# Substitutions in a nanobody against a Kyanoviridae DUF3310 protein

The starting design was a nanobody that could not be placed with any confidence on its target, a DUF3310 domain-containing protein from Kyanoviridae. All structures and binding effects described here were predicted by computation, and none was measured.

Target sequence: MRKYSEDEILKEISDYVDNTYGAHYSVGTVQTLDLIESVGDAQAFCRSNILKYASRYDKKGTARKDIVKIIHYGMLLLHFYDKHDGNY

Starting nanobody: QVQLQESGGGLVQPGGSLRLSCAASGFTLSDHFMYWVRQAPGEGREWVSVIFPGTGTAYYADSVKGRFTIARDNVKNTLYLLMDSLKSDDTAVYYCAASEDLFPENPSDLHWGQGTQVTVSS

Predicted starting complex, target first:
Amino acid sequence: MRKYSEDEILKEISDYVDNTYGAHYSVGTVQTLDLIESVGDAQAFCRSNILKYASRYDKKGTARKDIVKIIHYGMLLLHFYDKHDGNY
Amino acid sequence: QVQLQESGGGLVQPGGSLRLSCAASGFTLSDHFMYWVRQAPGEGREWVSVIFPGTGTAYYADSVKGRFTIARDNVKNTLYLLMDSLKSDDTAVYYCAASEDLFPENPSDLHWGQGTQVTVSS
């Protein structure tokens, strides 16, 4: 185990992503994100949501949920960065 | 406390038009991602449209683009789906849904209405 529990947090985030995918797909989250990407706005969208949750997490009584959102959008931001600005 | 109630479904001939309504209570509609999702008999749910909080930027599934319009009335706290040039393939139960984020954390964070039936038949 890492000093700051990084390994346990990574497992939790992996489970979160796996457990929420079906709901996201059925309401069109995945399809909407594909459309945002097609107009070149995917990185900006992810960054804006990271800023949103980072600025509010300690103010709304939903801190843990908001922090998980920051991590999830960070993962998506890395994906879109690698896809568009990386050499892959 | 959060409630969504759809209305405006019905029977219509191909080429016809309908306007669906979704009355929201317990939250401010313009602060949420608002969705239309449909389900034909024996099929999975199919996303139709989303309108974003704030600016009201809207996106549509390819199957309805150019024929359907999502809109909201912030005074009445009501979401609409304006459906034109209806086809038999549009026959389904239409649900509205709401979430604070594009990625709801679990199914219970996504609020659903009860659905309204749209039937397009000649």

Residues are numbered sequentially along each chain, without an antibody numbering scheme. Substitutions are always in the binder, and the parent sequence is the best design up to that point.

## Leu102→Asp/Asp109→Glu/Leu110→Ile

The CDR3 substitutions Leu102→Asp/Asp109→Glu/Leu110→Ile weakened the modelled interaction and were dropped. Neither this variant nor the starting design had a reliable pose, so contacts could not explain the difference.

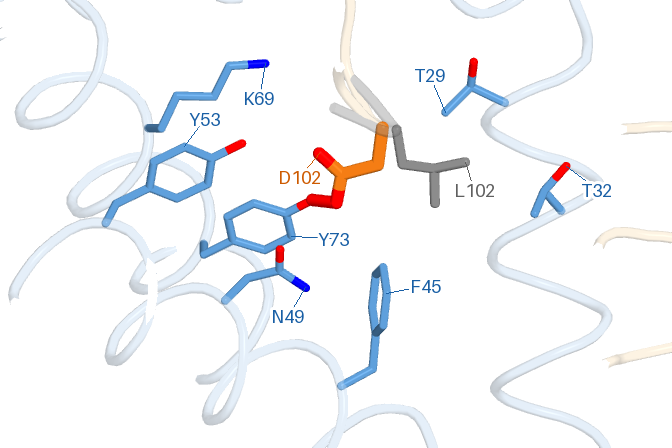
Leu102→Asp near target Thr29, Thr32 and Phe45, with the old side chain gray, the new one orange and target residues blue. Dashes in these pictures mark polar contacts in a single prediction; some don't hold up in repeat predictions, and the text doesn't count them.

## Pro104→Val

With Pro104→Val in CDR3, the modelled interaction got stronger, and this variant became the parent sequence. The nanobody now had a defined pose, with the Val104 backbone hydrogen-bonded to target His24. Replacing proline frees a backbone amide and relaxes the loop, either of which may have helped.

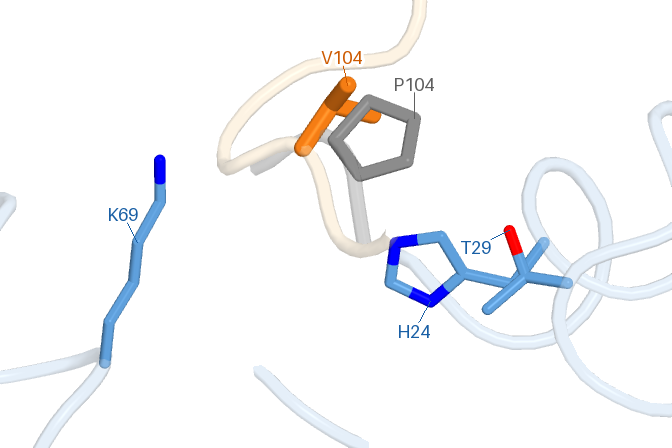
Pro104→Val beside target His24, Thr29 and Lys69.

## Leu102→Glu/Glu105→Trp/Leu110→Tyr

Leu102→Glu/Glu105→Trp/Leu110→Tyr made the modelled interaction much weaker and left the pose uncertain. In the parent sequence, Leu102 lay against target Thr29, Thr32 and Phe45, Glu105 formed a salt bridge with target Lys69, and Leu110 touched target Val27. Placing a charge on a largely nonpolar patch and removing an ion pair were both plausible costs.

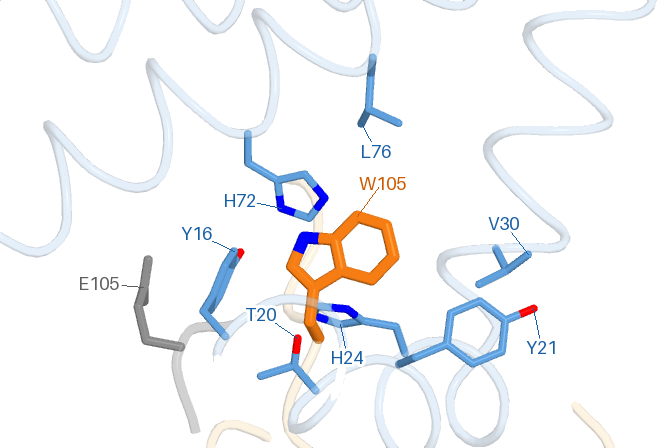
Glu105→Trp, laid onto the earlier design's pose, near target Tyr16, Thr20, His24 and His72.

## Leu110→Ile

On its own, Leu110→Ile strengthened the modelled interaction and was carried forward. The isoleucine kept the contact with target Val27 and also reached Ala23, although binder Leu102 lost its packing against target Thr32. The β-branched shape probably suited this small hydrophobic surface better.

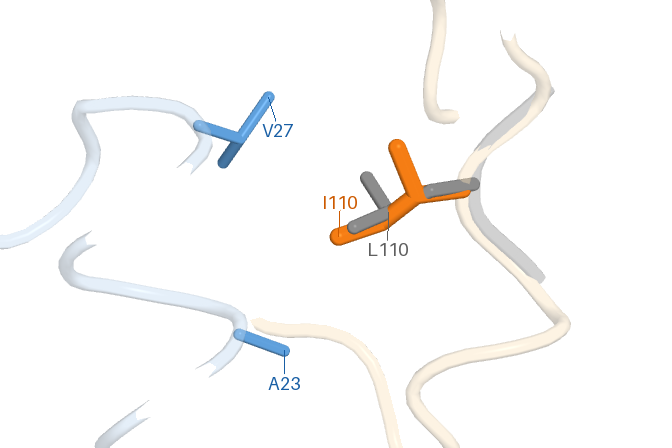
Leu110→Ile with target Ala23 and Val27.

## Phe33→Tyr/Phe52→Leu/Ser99→Phe

The modelled interaction got stronger with Phe33→Tyr/Phe52→Leu/Ser99→Phe, one substitution in each CDR, and all three were kept. Positions 33 and 99 had made no steady contact, but Tyr33 now met target Phe45, and Phe99 covered target Val27 and Thr29. Position 52 shifted from target Thr32 and Phe45 to Ile36.

Elsewhere, binder Tyr35 and Asp101 gained hydrogen bonds to target Thr32 and Tyr73, respectively, while the Leu102 backbone lost its bond to target Thr29. Broader packing may have driven the gain, but no single substitution could be credited.

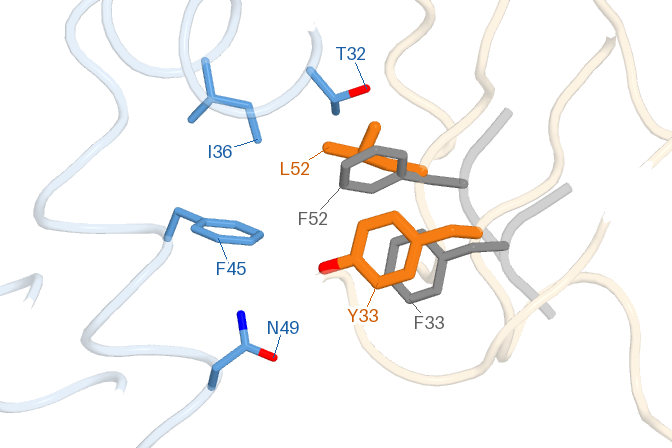
Phe52→Leu and Phe33→Tyr near target Thr32, Ile36, Phe45 and Asn49.

## Gly56→Ala

Gly56→Ala in CDR2 left the modelled interaction essentially unchanged, and the glycine stayed. Neither residue made steady contact with the target, so the extra methyl group apparently had nothing to engage.

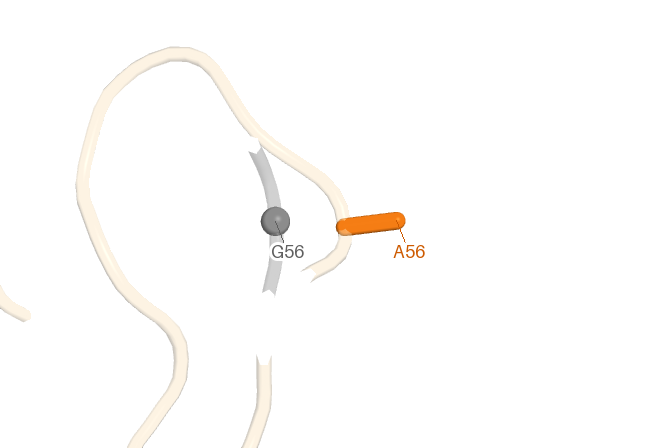
Gly56→Ala, with no target residue close enough to be drawn.

## Glu100→Leu

After Glu100→Leu in CDR3, the modelled interaction was much weaker. The glutamate had formed a salt bridge with target Arg56, whereas leucine only grazed target Lys52 and Tyr53. Binder Val37 also lost contact with target Val27. This basic part of the site appeared to need a carboxylate.

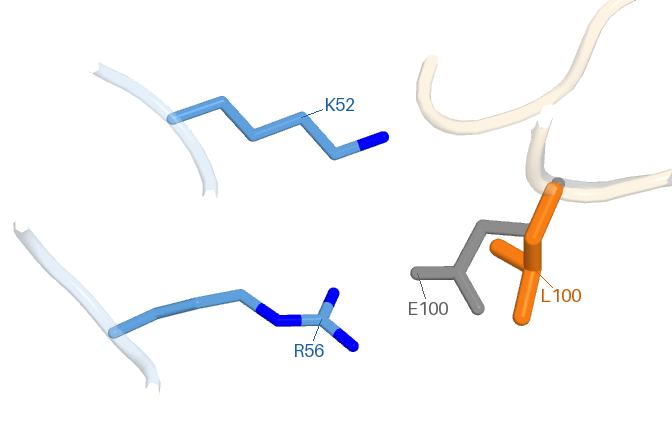
Glu100→Leu beside target Lys52 and Arg56.

## Leu52→Gln/Asp101→Gly/Leu102→Ile

Combining Leu52→Gln/Asp101→Gly/Leu102→Ile sharply weakened the modelled interaction, and no dependable pose remained. Leu52 had touched target Ile36, and Leu102 had nestled among target Thr29, Thr32, Leu33 and Phe45. Asp101 had hydrogen-bonded to target Tyr53 and Tyr73 and paired with Lys69. Glycine cannot supply that polar network, making it a likely contributor, though its effect was not isolated.

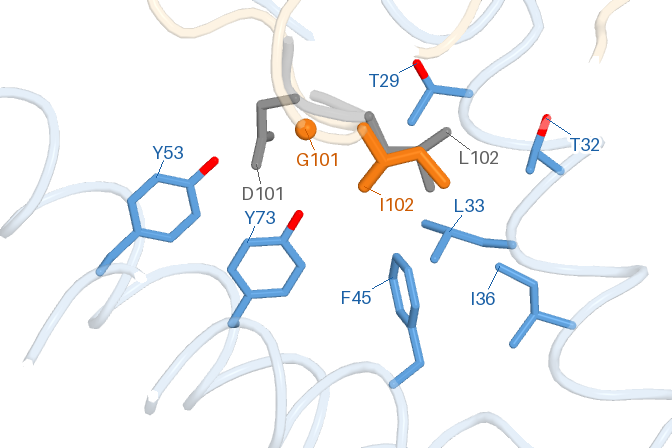
Leu102→Ile and Asp101→Gly among target Thr29, Leu33, Phe45, Tyr53 and Tyr73.

## Tyr35→His/Leu102→Asn/Val104→Tyr

Tyr35→His/Leu102→Asn/Val104→Tyr gave a much weaker modelled interaction. In CDR1, His35 bonded to the backbone of target Val27 in place of the tyrosine's bond to Thr32. Asn102 no longer packed against target Thr29 or Leu33, while Tyr104 reached target Tyr16, Lys69, His72 and Tyr73. Those added contacts did not compensate, perhaps because burying a polar amide at 102 was costly.

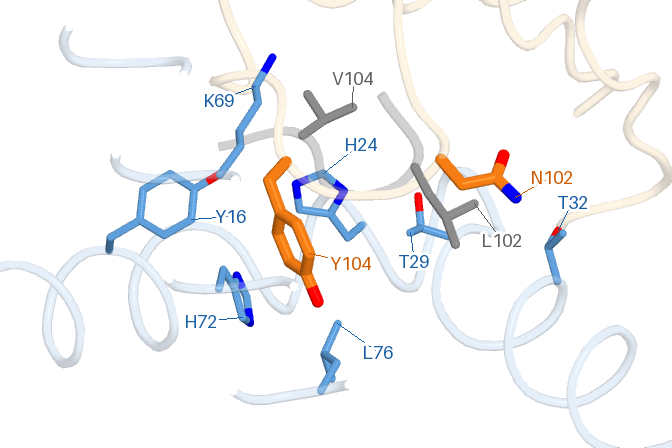
Leu102→Asn and Val104→Tyr with target Tyr16, His24, Thr29, Thr32 and His72.

## Asp101→Ile

The single substitution Asp101→Ile made the modelled interaction far weaker. Isoleucine still touched target Lys69, but lost the salt bridge to it and the hydrogen bonds to target Tyr53 and Tyr73. Binder Trp47 also came away from target Leu35. A carboxylate can satisfy tyrosine hydroxyls and a lysine together, which probably explained why a hydrocarbon was a poor replacement.

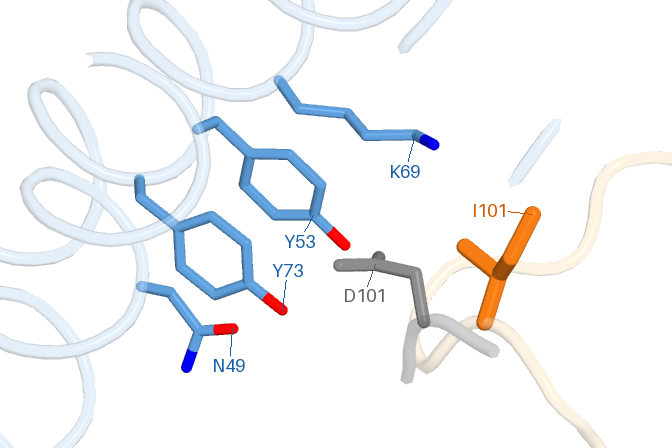
Asp101→Ile near target Asn49, Tyr53, Lys69 and Tyr73.

## Met34→Thr/Val104→Pro/Asn106→Tyr

With Met34→Thr/Val104→Pro/Asn106→Tyr, the modelled interaction grew stronger, giving a new parent sequence. Position 34 in CDR1 made no steady contact before or after. The restored Pro104 gave up the backbone bond to target His24, and both it and Tyr106 only brushed the target around Asn19 and Ala23.

At target Thr29, binder Leu102 regained its backbone hydrogen bond and Phe103 its packing, while Phe99 lost contact. The loop may have settled differently, but the contacts gave no clear explanation. Valine at 104 was evidently dispensable in this background.

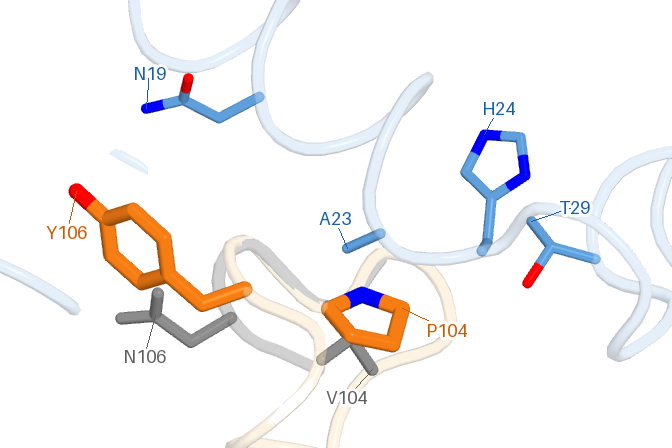
Val104→Pro and Asn106→Tyr beside target Asn19, Ala23, His24 and Thr29.

## Tyr35→Asn/Phe103→Met/Ile110→Thr

The modelled interaction became much weaker with Tyr35→Asn/Phe103→Met/Ile110→Thr. Phe103 in CDR3 had spanned target Thr20, Thr29, Leu33, His72, Tyr73 and Leu76, and of these methionine kept only His72, Tyr73 and Leu76. Asn35 still bonded to target Thr32 and Thr110 touched target Val27, but the bridge from Glu100 to target Arg56 disappeared. Either the missing ring or the missing ion pair could have mattered.

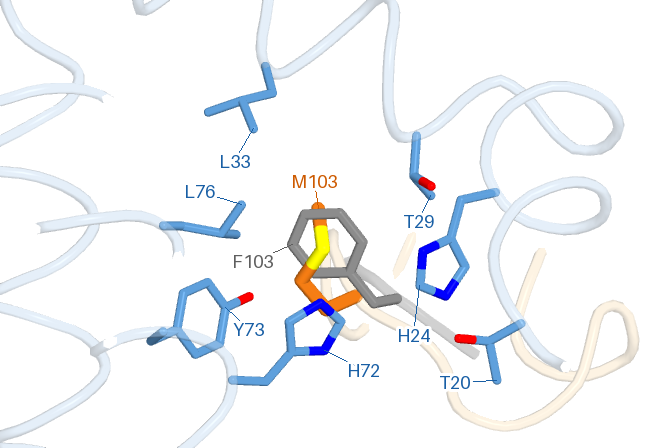
Phe103→Met among target Thr20, Leu33, His72, Tyr73 and Leu76.

## Tyr35→Thr/Val50→Ser/Glu100→Trp

Tyr35→Thr/Val50→Ser/Glu100→Trp greatly weakened the modelled interaction. Trp100 leaned on target Lys52 without replacing the salt bridge to Arg56. Position 35 traded its bond to target Thr32 for one to the Val27 backbone, and position 50 in CDR2 remained marginal. The result agreed with the earlier leucine at 100, although the other substitutions may have contributed.

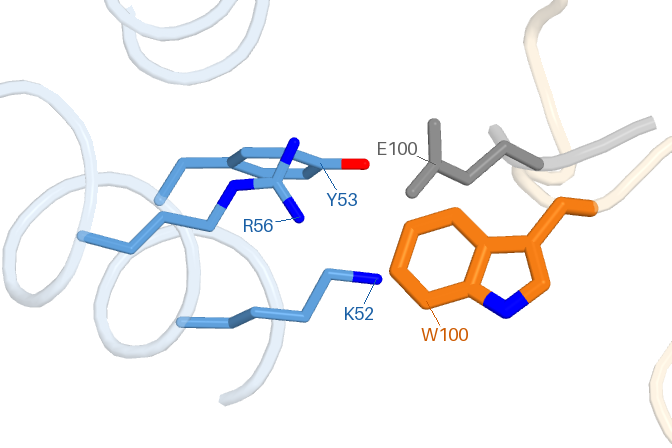
Glu100→Trp near target Lys52, Tyr53 and Arg56.

## Phe103→Leu/Pro104→Val/Tyr106→Arg

For Phe103→Leu/Pro104→Val/Tyr106→Arg, the modelled interaction was far weaker. Leu103 lost the ring's contacts with target Thr20, Thr29 and Leu33. Val104 formed a backbone-to-backbone hydrogen bond with target Tyr21, which Arg106 scarcely reached, and binder Glu105 let go of target Asn19. This pattern suggested a shifted loop.

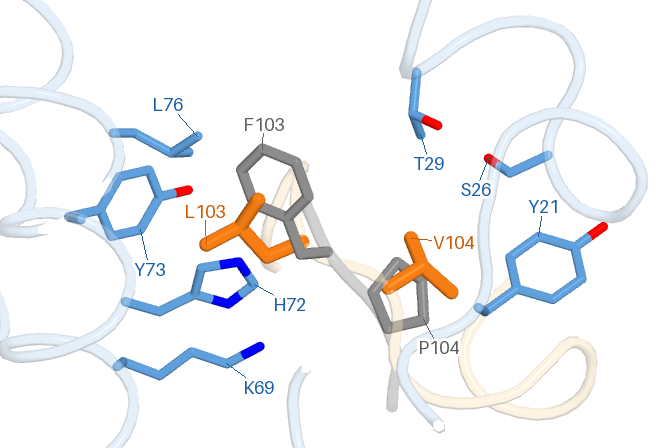
Phe103→Leu and Pro104→Val with target Tyr21, Thr29, His72, Tyr73 and Leu76.

## Phe103→Leu

Phe103→Leu alone was enough to make the modelled interaction much weaker. Leucine touched target His24, His72 and Tyr73 but no longer Thr20, Thr29, Leu33 or Leu76. New salt bridges, from binder Asp101 to target Lys69 and binder Asp109 to target Lys65, did not make up the loss. The pocket seemed to need the reach and flat face of an aromatic ring.

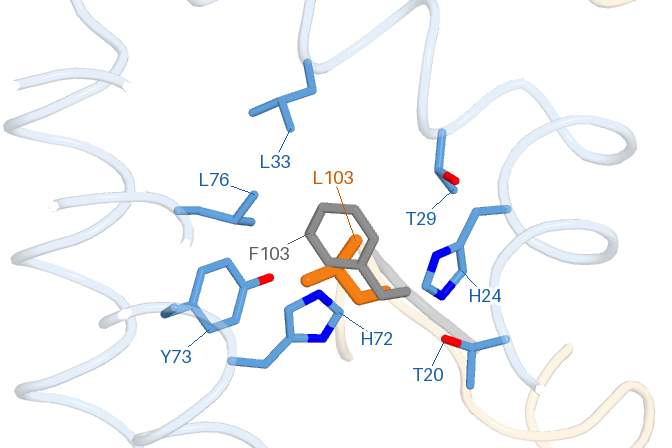
Phe103→Leu among target Thr20, His24, Leu33, His72 and Tyr73.

## Tyr33→Ile/Leu102→Gln/Pro104→Trp

Tyr33→Ile/Leu102→Gln/Pro104→Trp left the modelled interaction much weaker and the pose unresolved. The variant removed the ring that had met target Phe45, made position 102 polar, and added bulk where proline had only skimmed the surface. Their separate costs could not be told apart.

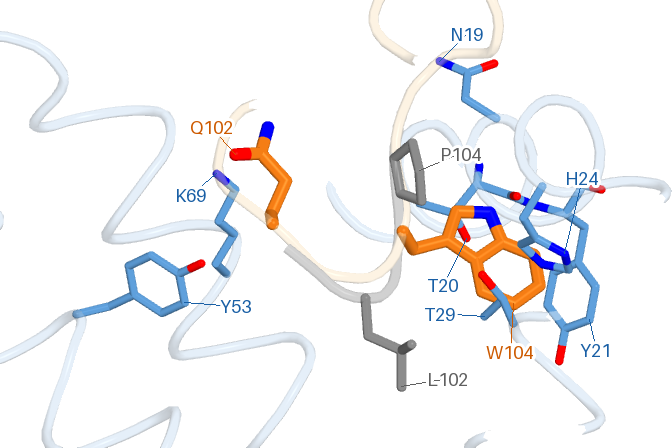
Pro104→Trp and Leu102→Gln, laid onto the earlier design's pose, near target Asn19, Thr20, His24 and Thr29.

## Leu102→Lys

The modelled interaction got far weaker with Leu102→Lys, and the nanobody could no longer be placed reliably. Leucine had packed against target Thr29, Thr32, Leu33 and Phe45, where a charged amine would probably lose its water without finding a partner. Every variant with a polar or charged residue at 102 had fared worse, and this one isolated the position.

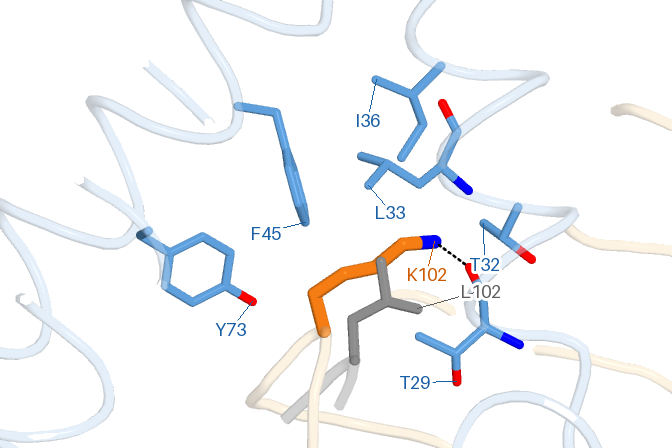
Leu102→Lys near target Thr29, Thr32, Leu33 and Phe45.

## The final design and what the predictions favor

The best design was the variant made by Met34→Thr/Val104→Pro/Asn106→Tyr. Relative to the start it carried Phe33→Tyr/Met34→Thr/Phe52→Leu/Ser99→Phe/Asn106→Tyr/Leu110→Ile, with position 104 back to proline. Its modelled interaction was much stronger than the starting design's, and its interface was predicted with confidence.

Final nanobody: QVQLQESGGGLVQPGGSLRLSCAASGFTLSDHYTYWVRQAPGEGREWVSVILPGTGTAYYADSVKGRFTIARDNVKNTLYLLMDSLKSDDTAVYYCAAFEDLFPEYPSDIHWGQGTQVTVSS

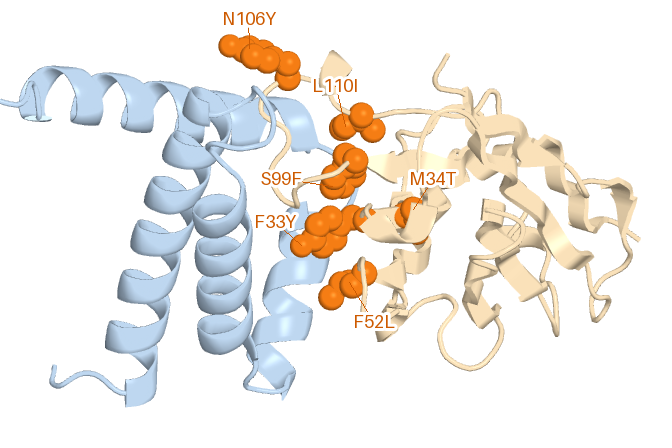
The final complex, with the target pale blue, the binder pale orange and side chains that differ from the start as orange spheres.

The predictions favor a CDR3 with two acidic residues followed by two hydrophobic ones. Glu100 pairs with target Arg56, and Asp101 hydrogen-bonds to target Tyr53 and Tyr73 beside Lys69. Leu102 covers the patch around target Leu33 and Phe45, while Phe103 fills the space between target Thr20, Leu33, His72 and Leu76.

Around that core, they favor isoleucine at 110 and, as a group, Tyr33, Leu52 and Phe99, with the two rings meeting target Phe45 and Val27. Binder Tyr35 adds a hydrogen bond to target Thr32, and binder Trp47 and Tyr59 cover target Leu35. The changes to avoid are hydrophobic replacements for either acid, polarity or charge at 102, and a nonaromatic side chain at 103. In these models, new contacts elsewhere never made up for disturbing that core.